# Shaping a nanobody against a DNA ligase BRCT domain

The target is the BRCT domain of DNA ligase from Mycoplasmopsis agalactiae.

Target sequence: VISTILSGYTFVITGVLSEPRSHFVKLIEEHSGNVSSAISSKTSYLLAGSDAGSKLEKAYKTGTKVINEEQFYDLIKQ

Starting nanobody, numbered sequentially rather than by an antibody scheme: QVQLQESGGGLVQAGGSLRLSCAASERLPSDATYGWYRQAPGKEREFVATIHGETFTFYADSVKGRFTISRDNAKNTVYLQMNSLKPEDTAVYYCAAFVPGIGGRADYWGQGTQVTVSS

Predicted structure:
């Protein structure tokens, strides 16, 4: 665990990103965040790559904030 | 703590237009999203439109091309412009705001405003 900057935040990851999904899971967990497989009211952000599919549509419908990789890296910067 | 107040509802004939407004009691963070939802009597609440950030919008298929969501950050207000209204658009329309945060997100809902479209 490197920091607590994402403590209490839950992410769902979808689509094709610049690195494997496990890379982003590790980053999130190293900063004390959580990863879930499904969007719910407990989801803080959807981290969406290209080809994001039905989870992107669900996020838009339910008001879950969608972020890209650049925005994700901005969250973990100090 | 955020209070949302809808206005602009009423009775309108089919083919007509209405503009709904949703005023927030305080400025929400830039990563908050706003949405409009509606509920007809005896039906479940259904999605109408959301706006993410300043300009990204997403609409239910049933309203696409007829309804437009927009926001005015200076006034802390979100709008729903409803054109070419149909009797099936009759419902109570609710404004919502969703703020990402610890434990998921904070959801804020307005009290709703009645829209009635007569034939």
């Amino acid at each position: 665990v490197i920091s607590t900057i994402l403590s209490g935040y839950t992410f769902v990851i979808t689509g094709v990103l610049s690195e494997p999904r496990s890379h982003f899971v590790k980053l999130i967990e190293e900063h004390s965040g959580n990863v879930s497989s499904a969007i719910s009211s407990k989801t803080s952000y959807l981290l969406a790559g290209s080809d994001a599919g039905s989870k992107l549509e669900k996020a838009y419908k339910t008001g879950t904030k969608v972020i890209n990789e650049e925005q994700f890296y901005d969250l973990i910067k100090q | 703590q955020v209070q949302l107040q809808e206005s602009g509802g009423g009775l309108v004939q089919a083919g007509g237009s209405l503009r709904l407004s949703c005023a927030a009691s305080e400025r929400l963070p830039s990563d908050a999203t706003y949405g409009w939802y509606r509920q007809a009597p005896g039906k479940e609440r259904e999605f109408v439109a959301t706006i993410h950030g300043e300009t990204f919008t997403f609409y239910a298929d049933s309203v696409k091309g007829r309804f437009t969501i927009s926001r005015d950050n200076a006034k802390n207000t979100v709008y729903l412009q409803m054109n070419s209204l149909k009797p099936e658009d009759t419902a109570v329309y609710y404004c919502a705001a969703f703020v990402p945060g610890i434990g998921g997100r904070a959801d804020y809902w307005g009290q709703g405003t009645q829209v009635t479209v007569s034939s």

Every structure and outcome here is a computed prediction; nothing has been measured.

## CDR1, CDR2 and the target's Tyr60 helix

Would the binder mutations Asp31 to Ile and Thr50 to Val be worth keeping? No, predicted binding declines. In the starting binder, Asp31 in CDR1 hydrogen bonds to target Tyr45 and rests against Lys65, while Thr50 in CDR2 bonds to the backbone of target Tyr60. Neither new side chain can hydrogen bond, a plausible cost, though the mutant cannot be placed reliably. The start remains the parent sequence.

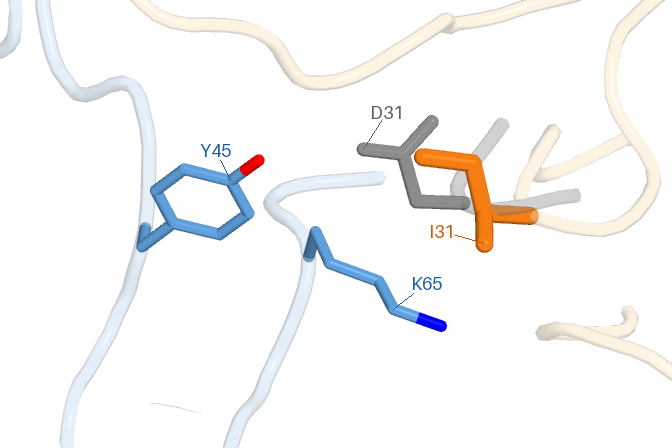
Asp31 to Ile, overlaid on the parent's pose near target Tyr45 and Lys65, with the old side chain gray, the new one orange and the target's residues blue. In every panel, a dashed line is a polar contact in that particular model; only those that persist from model to model count as bonds in the text.

Do His52 to Ser and Phe58 to Leu strengthen binding? No, it is predicted to weaken. In CDR2, His52 touches target Tyr60 and Gly63 and hydrogen bonds to the Tyr60 backbone, while Phe58 lies across target Glu57, Tyr60 and Lys61. Smaller side chains probably cover this helix less well, but the mutant's position is uncertain.

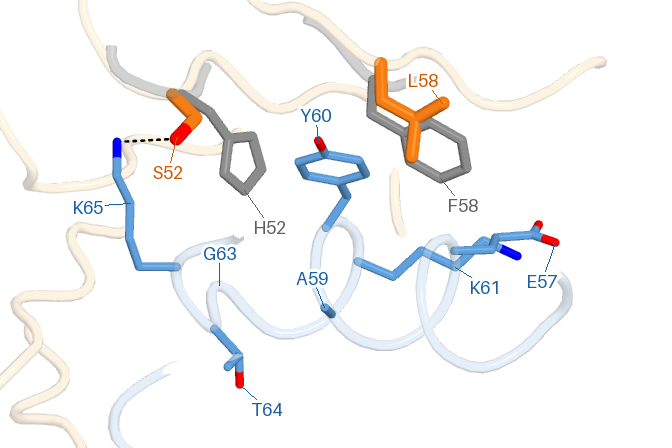
His52 to Ser and Phe58 to Leu beside target Glu57, Tyr60, Lys61 and Gly63.

Do Phe58 to Glu and Gly104 to Asn improve binding? No, they make predicted binding much worse, with no dependable pose. Glutamate replaces an aromatic ring with a negative charge near target Glu57, which could repel it. The binder's Gly104, in CDR3, normally bonds through its backbone to target Ser44, so either mutation could be responsible.

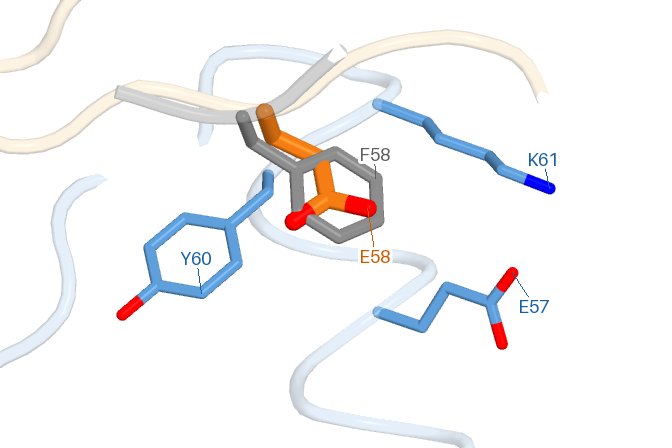
Phe58 to Glu with target Glu57, Tyr60 and Lys61.

Are Thr33 to Val and Phe56 to Ile neutral for binding? No, the pair is predicted to be beneficial. In CDR1, Thr33 hydrogen bonds to the backbone of target Gly63; the similarly sized valine instead nestles against Gly63 and Lys65, perhaps suiting the hydrocarbon stem of that lysine. In CDR2, Ile56 touches target Tyr60 as phenylalanine does. Their effects cannot be separated, and both join the parent sequence.

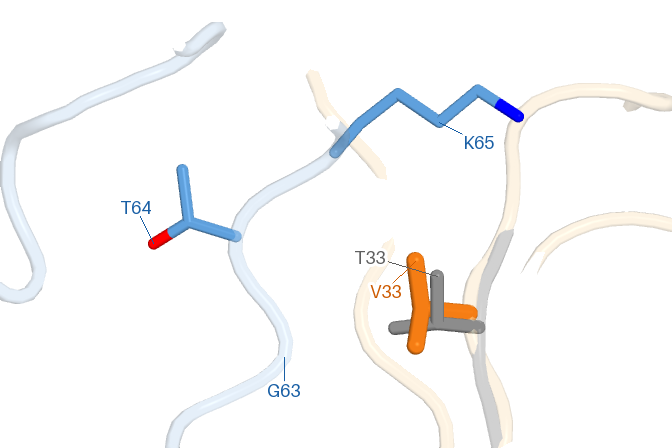
Thr33 to Val next to target Gly63, Thr64 and Lys65.

## CDR3 and the target's loops and strands

If Thr50 to Glu and Gly103 to Arg were adopted, would they be worth keeping? No, modelled binding declines sharply. The parent's Thr50 hydrogen bonds to the backbone of target Tyr60, and its Gly103 pairs backbone to backbone with target Gly8. Such close approaches may leave little room for long, charged side chains, although no trustworthy pose emerges to confirm this.

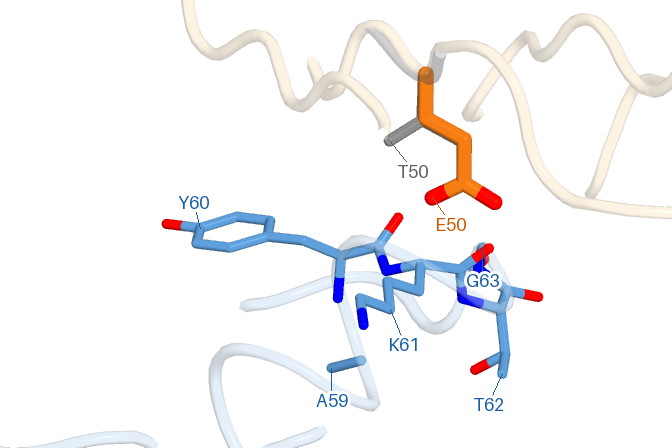
Thr50 to Glu, overlaid on the parent's pose near target Tyr60, Lys61 and Gly63.

Do Asp31 to Ser and Arg105 to Ser strengthen the binder's hold? No, it is predicted to get far weaker. Arg105 in CDR3 hydrogen bonds to target Thr64 and the Thr62 backbone, a reach serine probably cannot match. The mutant docks differently: Ser105 only grazes target Tyr45 and Lys65, the former partners of Asp31, while the backbone of Ser31 bonds to target Gln71.

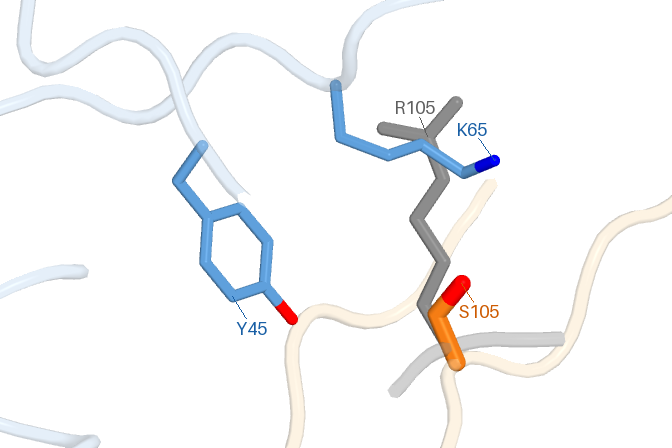
Arg105 to Ser near target Tyr45 and Lys65, with the parent overlaid on the mutant's pose.

Do Gly103 to Thr and Gly104 to His improve binding? No, computed binding is much worse. The glycines' backbone bonds to target Gly8 and Ser44 give way to glancing contacts around Gly8, Ser41 and Lys42. The binder also loses hydrogen bonds from Gly101 to target Ser44 and from His52 to target Tyr60, suggesting that the disturbance spreads beyond the mutated residues.

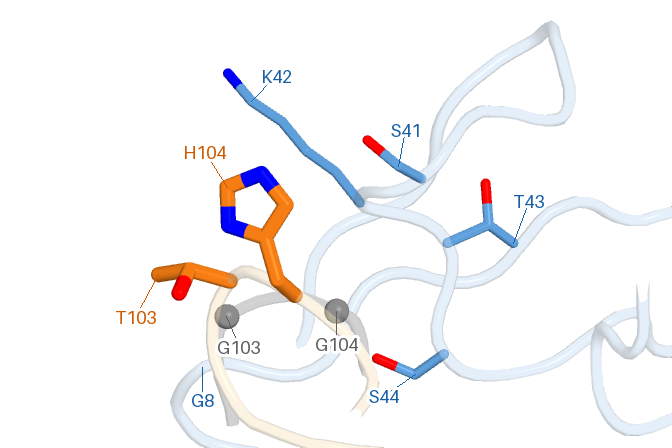
Gly103 to Thr and Gly104 to His with target Gly8, Ser41, Lys42 and Ser44.

Is combining Val33 to Ser with Gly101 to Met a neutral change? No, it is predicted to be strongly detrimental. Ser33 gives up valine's snug fit against target Gly63 and Lys65. Met101 loses glycine's backbone bond to target Ser44 and only brushes Tyr9 and Ser44, so its bulk seems to buy little. The binder's Asp31 also lets go of its bond to target Tyr45.

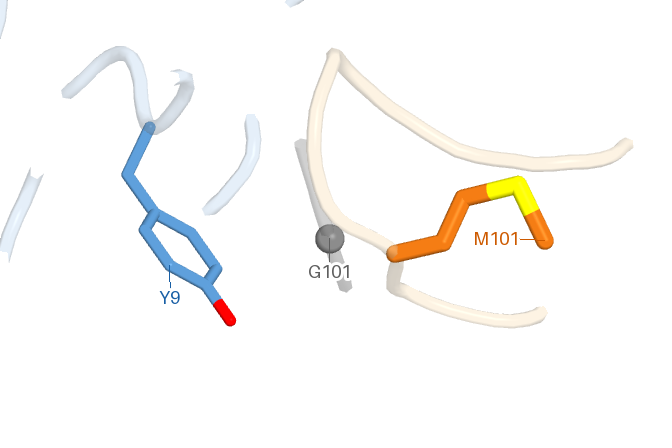
Gly101 to Met beside target Tyr9.

Would Pro100 to Phe and Ile102 to Gln be worth adopting? No, expected binding falls steeply. Phe100 lies against target Ser44 and Lys65, whereas proline meets Tyr45 and Lys65, and polar Gln102 scarcely reaches target Tyr9, isoleucine's partner. The binder's Asp31 gains a salt bridge to target Lys65 but loses its bond to Tyr45. Its Gly101 and Gly104 both release target Ser44, perhaps because the loop needs proline's rigidity.

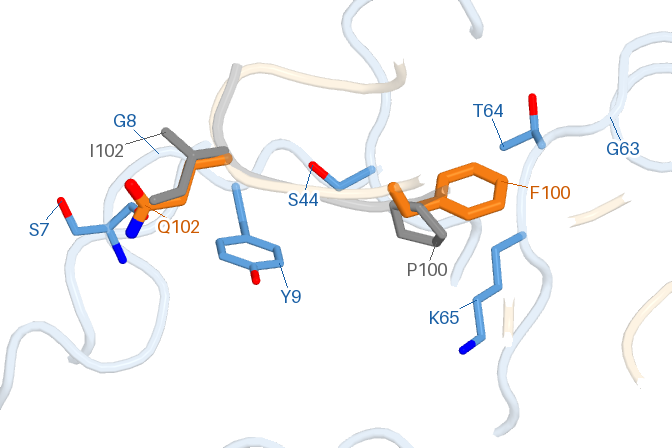
Pro100 to Phe and Ile102 to Gln among target Gly8, Tyr9, Ser44 and Lys65.

Do Asp31 to Leu and Phe98 to Val strengthen binding? No, the prediction is much weaker binding. Leu31 cannot make aspartate's hydrogen bond to target Tyr45 and hardly meets Lys65. In CDR3, Val98 keeps the contact with target Gly63, yet Gly101 loses its bond to target Ser44 and Ile102 leaves target Tyr9. The phenylalanine ring may help support that loop.

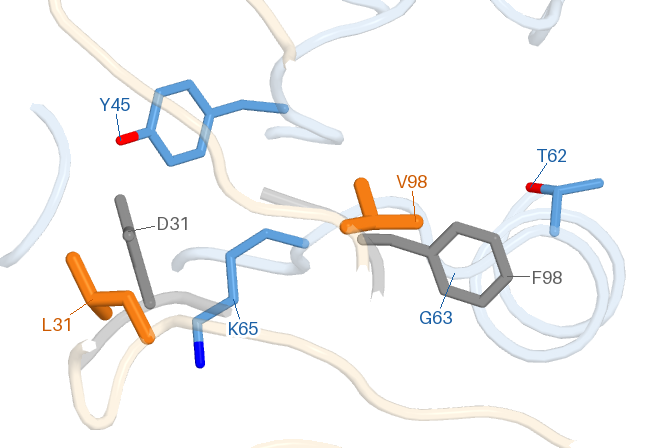
Phe98 to Val and Asp31 to Leu with target Tyr45, Gly63 and Lys65.

## The CDR2 and CDR3 sides of the interface

Do Gly53 to Asp and Phe58 to Tyr improve binding? Yes, according to the prediction. Gly53 in CDR2 only skims target Lys65, whereas aspartate forms a salt bridge with it. Tyr58 keeps an aromatic ring against target Glu57, Tyr60 and Lys61. Elsewhere, Arg105 gains a backbone bond with target Ser41, and His52 loses its bond to target Tyr60. The charge pairing is a plausible cause, though it is not tested alone. Both mutations enter the parent sequence.

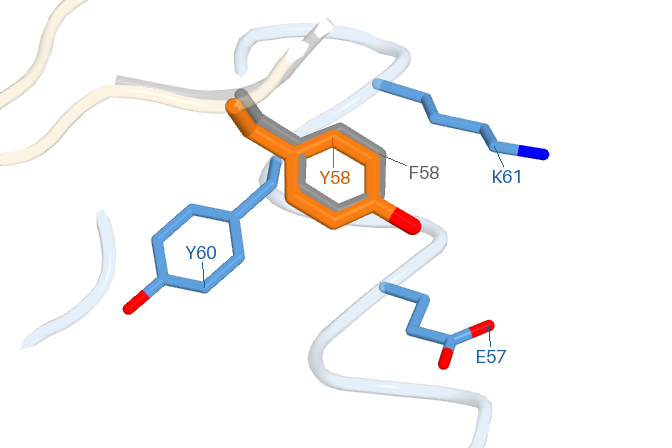
Phe58 to Tyr alongside target Glu57, Tyr60 and Lys61.

Are Glu54 to Asp and Gly104 to Leu neutral? No, they benefit modelled binding. Position 54 in CDR2 has no lasting target contact either way. Leu104 trades glycine's backbone bond to target Ser44 for packing against Ser41 and Lys42, which may bury more surface. The binder's His52 shifts from target Tyr60 to Lys65 and the Val66 backbone, while framework Phe47 meets target Tyr60 as Ile56 leaves it. This mutant becomes the parent sequence.

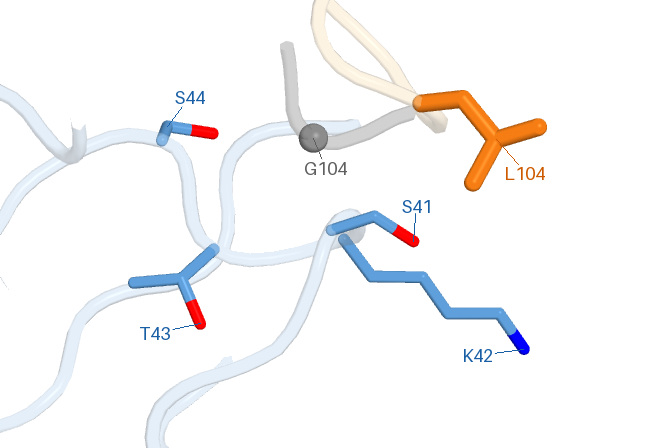
Gly104 to Leu beside target Ser41, Lys42 and Ser44.

Would Asp31 to Gly and Pro100 to Leu be worth keeping? No, predicted binding drops greatly. Both original residues meet target Tyr45, aspartate through a hydrogen bond and proline through its ring. Changing them together may leave that strand poorly held, but the mutant's placement is too uncertain to say.

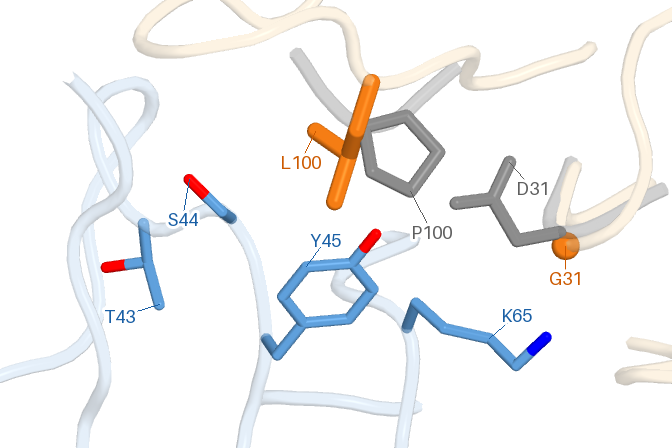
Pro100 to Leu and Asp31 to Gly, overlaid on the parent's pose near target Ser44, Tyr45 and Lys65.

Do His52 to Ser and Ala106 to Val tighten binding? No, computed binding gets much weaker. Serine loses histidine's packing and hydrogen bond at target Val66 and only grazes Lys65, probably because it is too short. Neighbouring Asp53 loses a hydrogen bond to target Gln71. Position 106 in CDR3 has no consistent target contact before or after, though an indirect effect is possible.

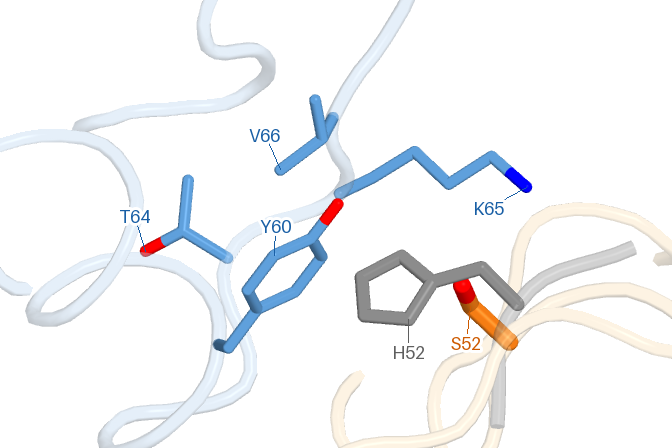
His52 to Ser with target Tyr60, Lys65 and Val66.

## Around target Tyr9, Tyr45 and Lys65

Do Pro100 to Val and Ile102 to Gly improve binding? No, they are predicted to make it far worse. Val100 keeps proline's contact with target Tyr45 but swaps Lys65 for Tyr9 and Ser44. Gly102 has no side chain to replace isoleucine against target Gly8 and Tyr9, likely leaving that patch exposed. The binder's Asp31 also loses its bond to target Tyr45.

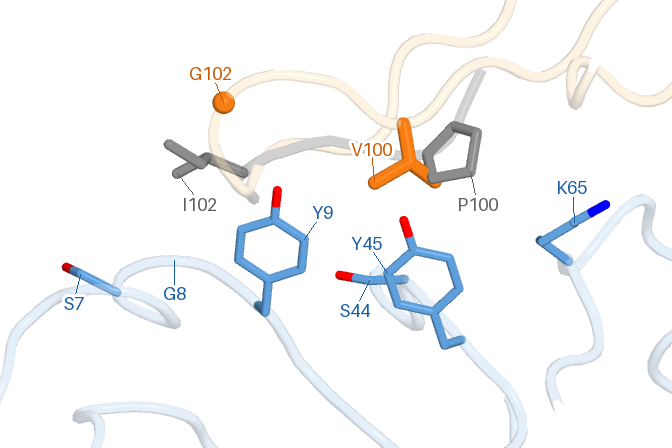
Pro100 to Val and Ile102 to Gly among target Gly8, Tyr9, Tyr45 and Lys65.

Is pairing His52 to Tyr with Tyr58 to Phe neutral? No, it is highly detrimental in the prediction. Tyr52 still touches target Lys65 and Val66 and now packs against and hydrogen bonds to Tyr60, but histidine's bond to the Val66 backbone disappears. Phe58 exchanges target Leu56 for Glu57 and Lys61, and Phe47 leaves target Tyr60. With so much contact remaining, the size of the drop is not well explained.

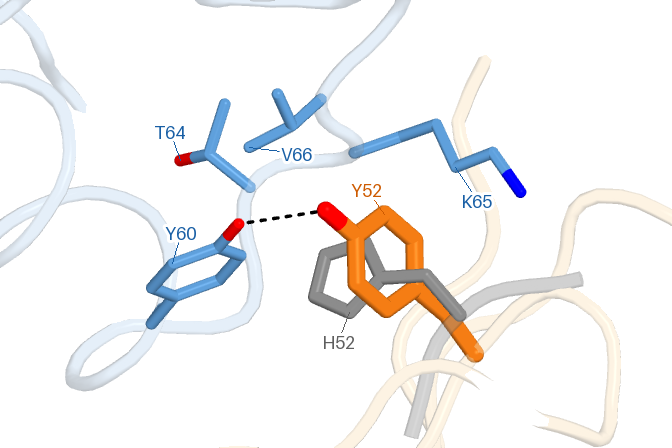
His52 to Tyr next to target Tyr60, Lys65 and Val66.

If Asp31 to Gly and Gly101 to Leu were adopted, would they earn their place? No, expected binding declines severely. The hydrogen bonds from Asp31 to target Tyr45 and from Gly101 to target Ser44 give way to faint contacts. In CDR3, Pro100, Ile102 and Leu104 each lose some packing too, as though the loop no longer sits flush.

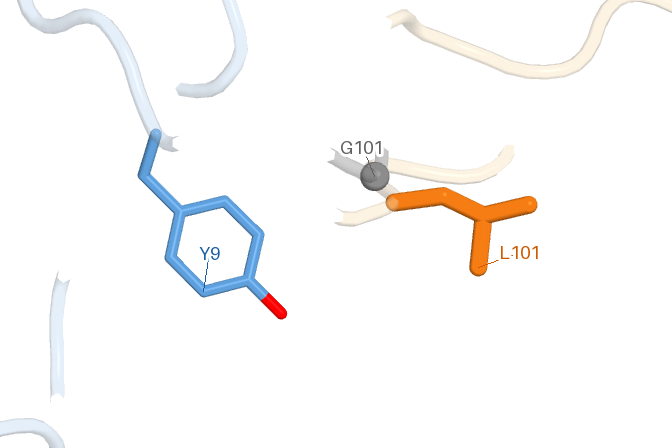
Gly101 to Leu near target Tyr9.

Do Pro100 to Leu and Ala106 to Val strengthen binding? No, modelled binding is much weaker. Leu100 retains target Tyr45 but trades Lys65 for Ser44, while position 106 still makes no stable contact. In CDR1, Asp31 loses target Tyr45 and Val33 loses target Lys65. New CDR2 contacts with target Tyr60 apparently do not compensate.

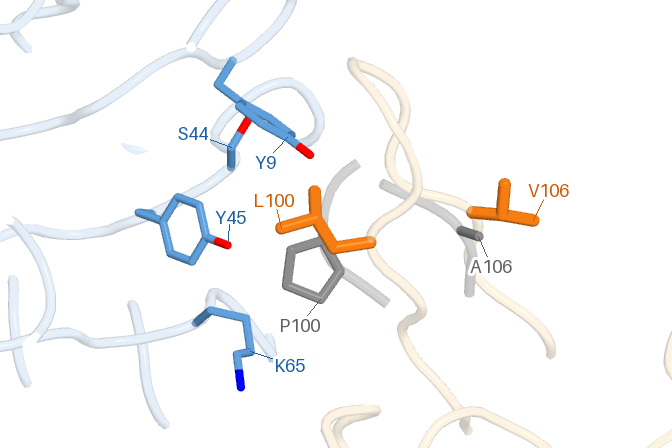
Pro100 to Leu and Ala106 to Val with target Tyr9, Ser44, Tyr45 and Lys65.

Do Leu104 to Phe and Arg105 to Ala improve binding? No, predicted binding is far worse. The parent's Leu104 fits against target Ser41 and Lys42, and its Arg105 bonds to the backbones of target Ser41 and Thr62. Alanine cannot supply arginine's side-chain bond, and phenylalanine may fit poorly, but without a reliable pose both explanations are tentative.

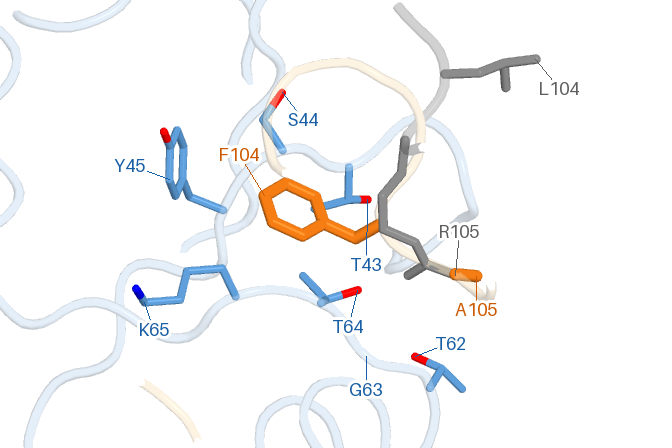
Leu104 to Phe and Arg105 to Ala, overlaid on the parent's pose near target Ser44, Thr62 and Thr64.

## The whole interface

The best design carries Thr33 to Val, Gly53 to Asp, Glu54 to Asp, Phe56 to Ile, Phe58 to Tyr and Gly104 to Leu. It is predicted to bind far better than the start, with a confidently modelled interface.

Final sequence: QVQLQESGGGLVQAGGSLRLSCAASERLPSDAVYGWYRQAPGKEREFVATIHDDTITYYADSVKGRFTISRDNAKNTVYLQMNSLKPEDTAVYYCAAFVPGIGLRADYWGQGTQVTVSS

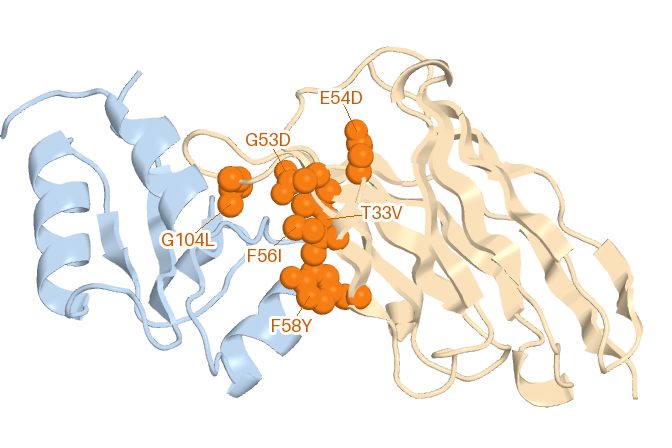
The final complex, with the target pale blue, the binder pale orange and side chains that differ from the start as orange spheres.

Along the target's Tyr60 helix, the predictions favor aromatic cover from the binder's Phe47 and Tyr58, with Tyr37 and Thr50 hydrogen bonding to the target backbone. Around target Gly63 and Lys65, they favor a binder with a small hydrophobic residue at 33, a negative charge at 53 and phenylalanine at 98. They also favor keeping His52, which reaches the backbone of target Val66, and Asp31, which bonds to target Tyr45.

In CDR3, the favored pattern is rigid Pro100 against target Tyr45 and Lys65, hydrophobic Ile102 on target Tyr9, and glycines at 101 and 103 whose backbones bond to target Ser44 and Gly8. Long, polar Arg105 reaches target Thr62. Position 104 accommodates leucine, although mutants carrying asparagine, histidine or phenylalanine there fare badly.

The predictions argue against shrinking the binder's His52 or Arg105, replacing Asp31 or Pro100, adding bulk at 101 or 103, and placing glutamate at 50 or 58. Because every mutant changes two positions, each preference for a single residue remains an inference.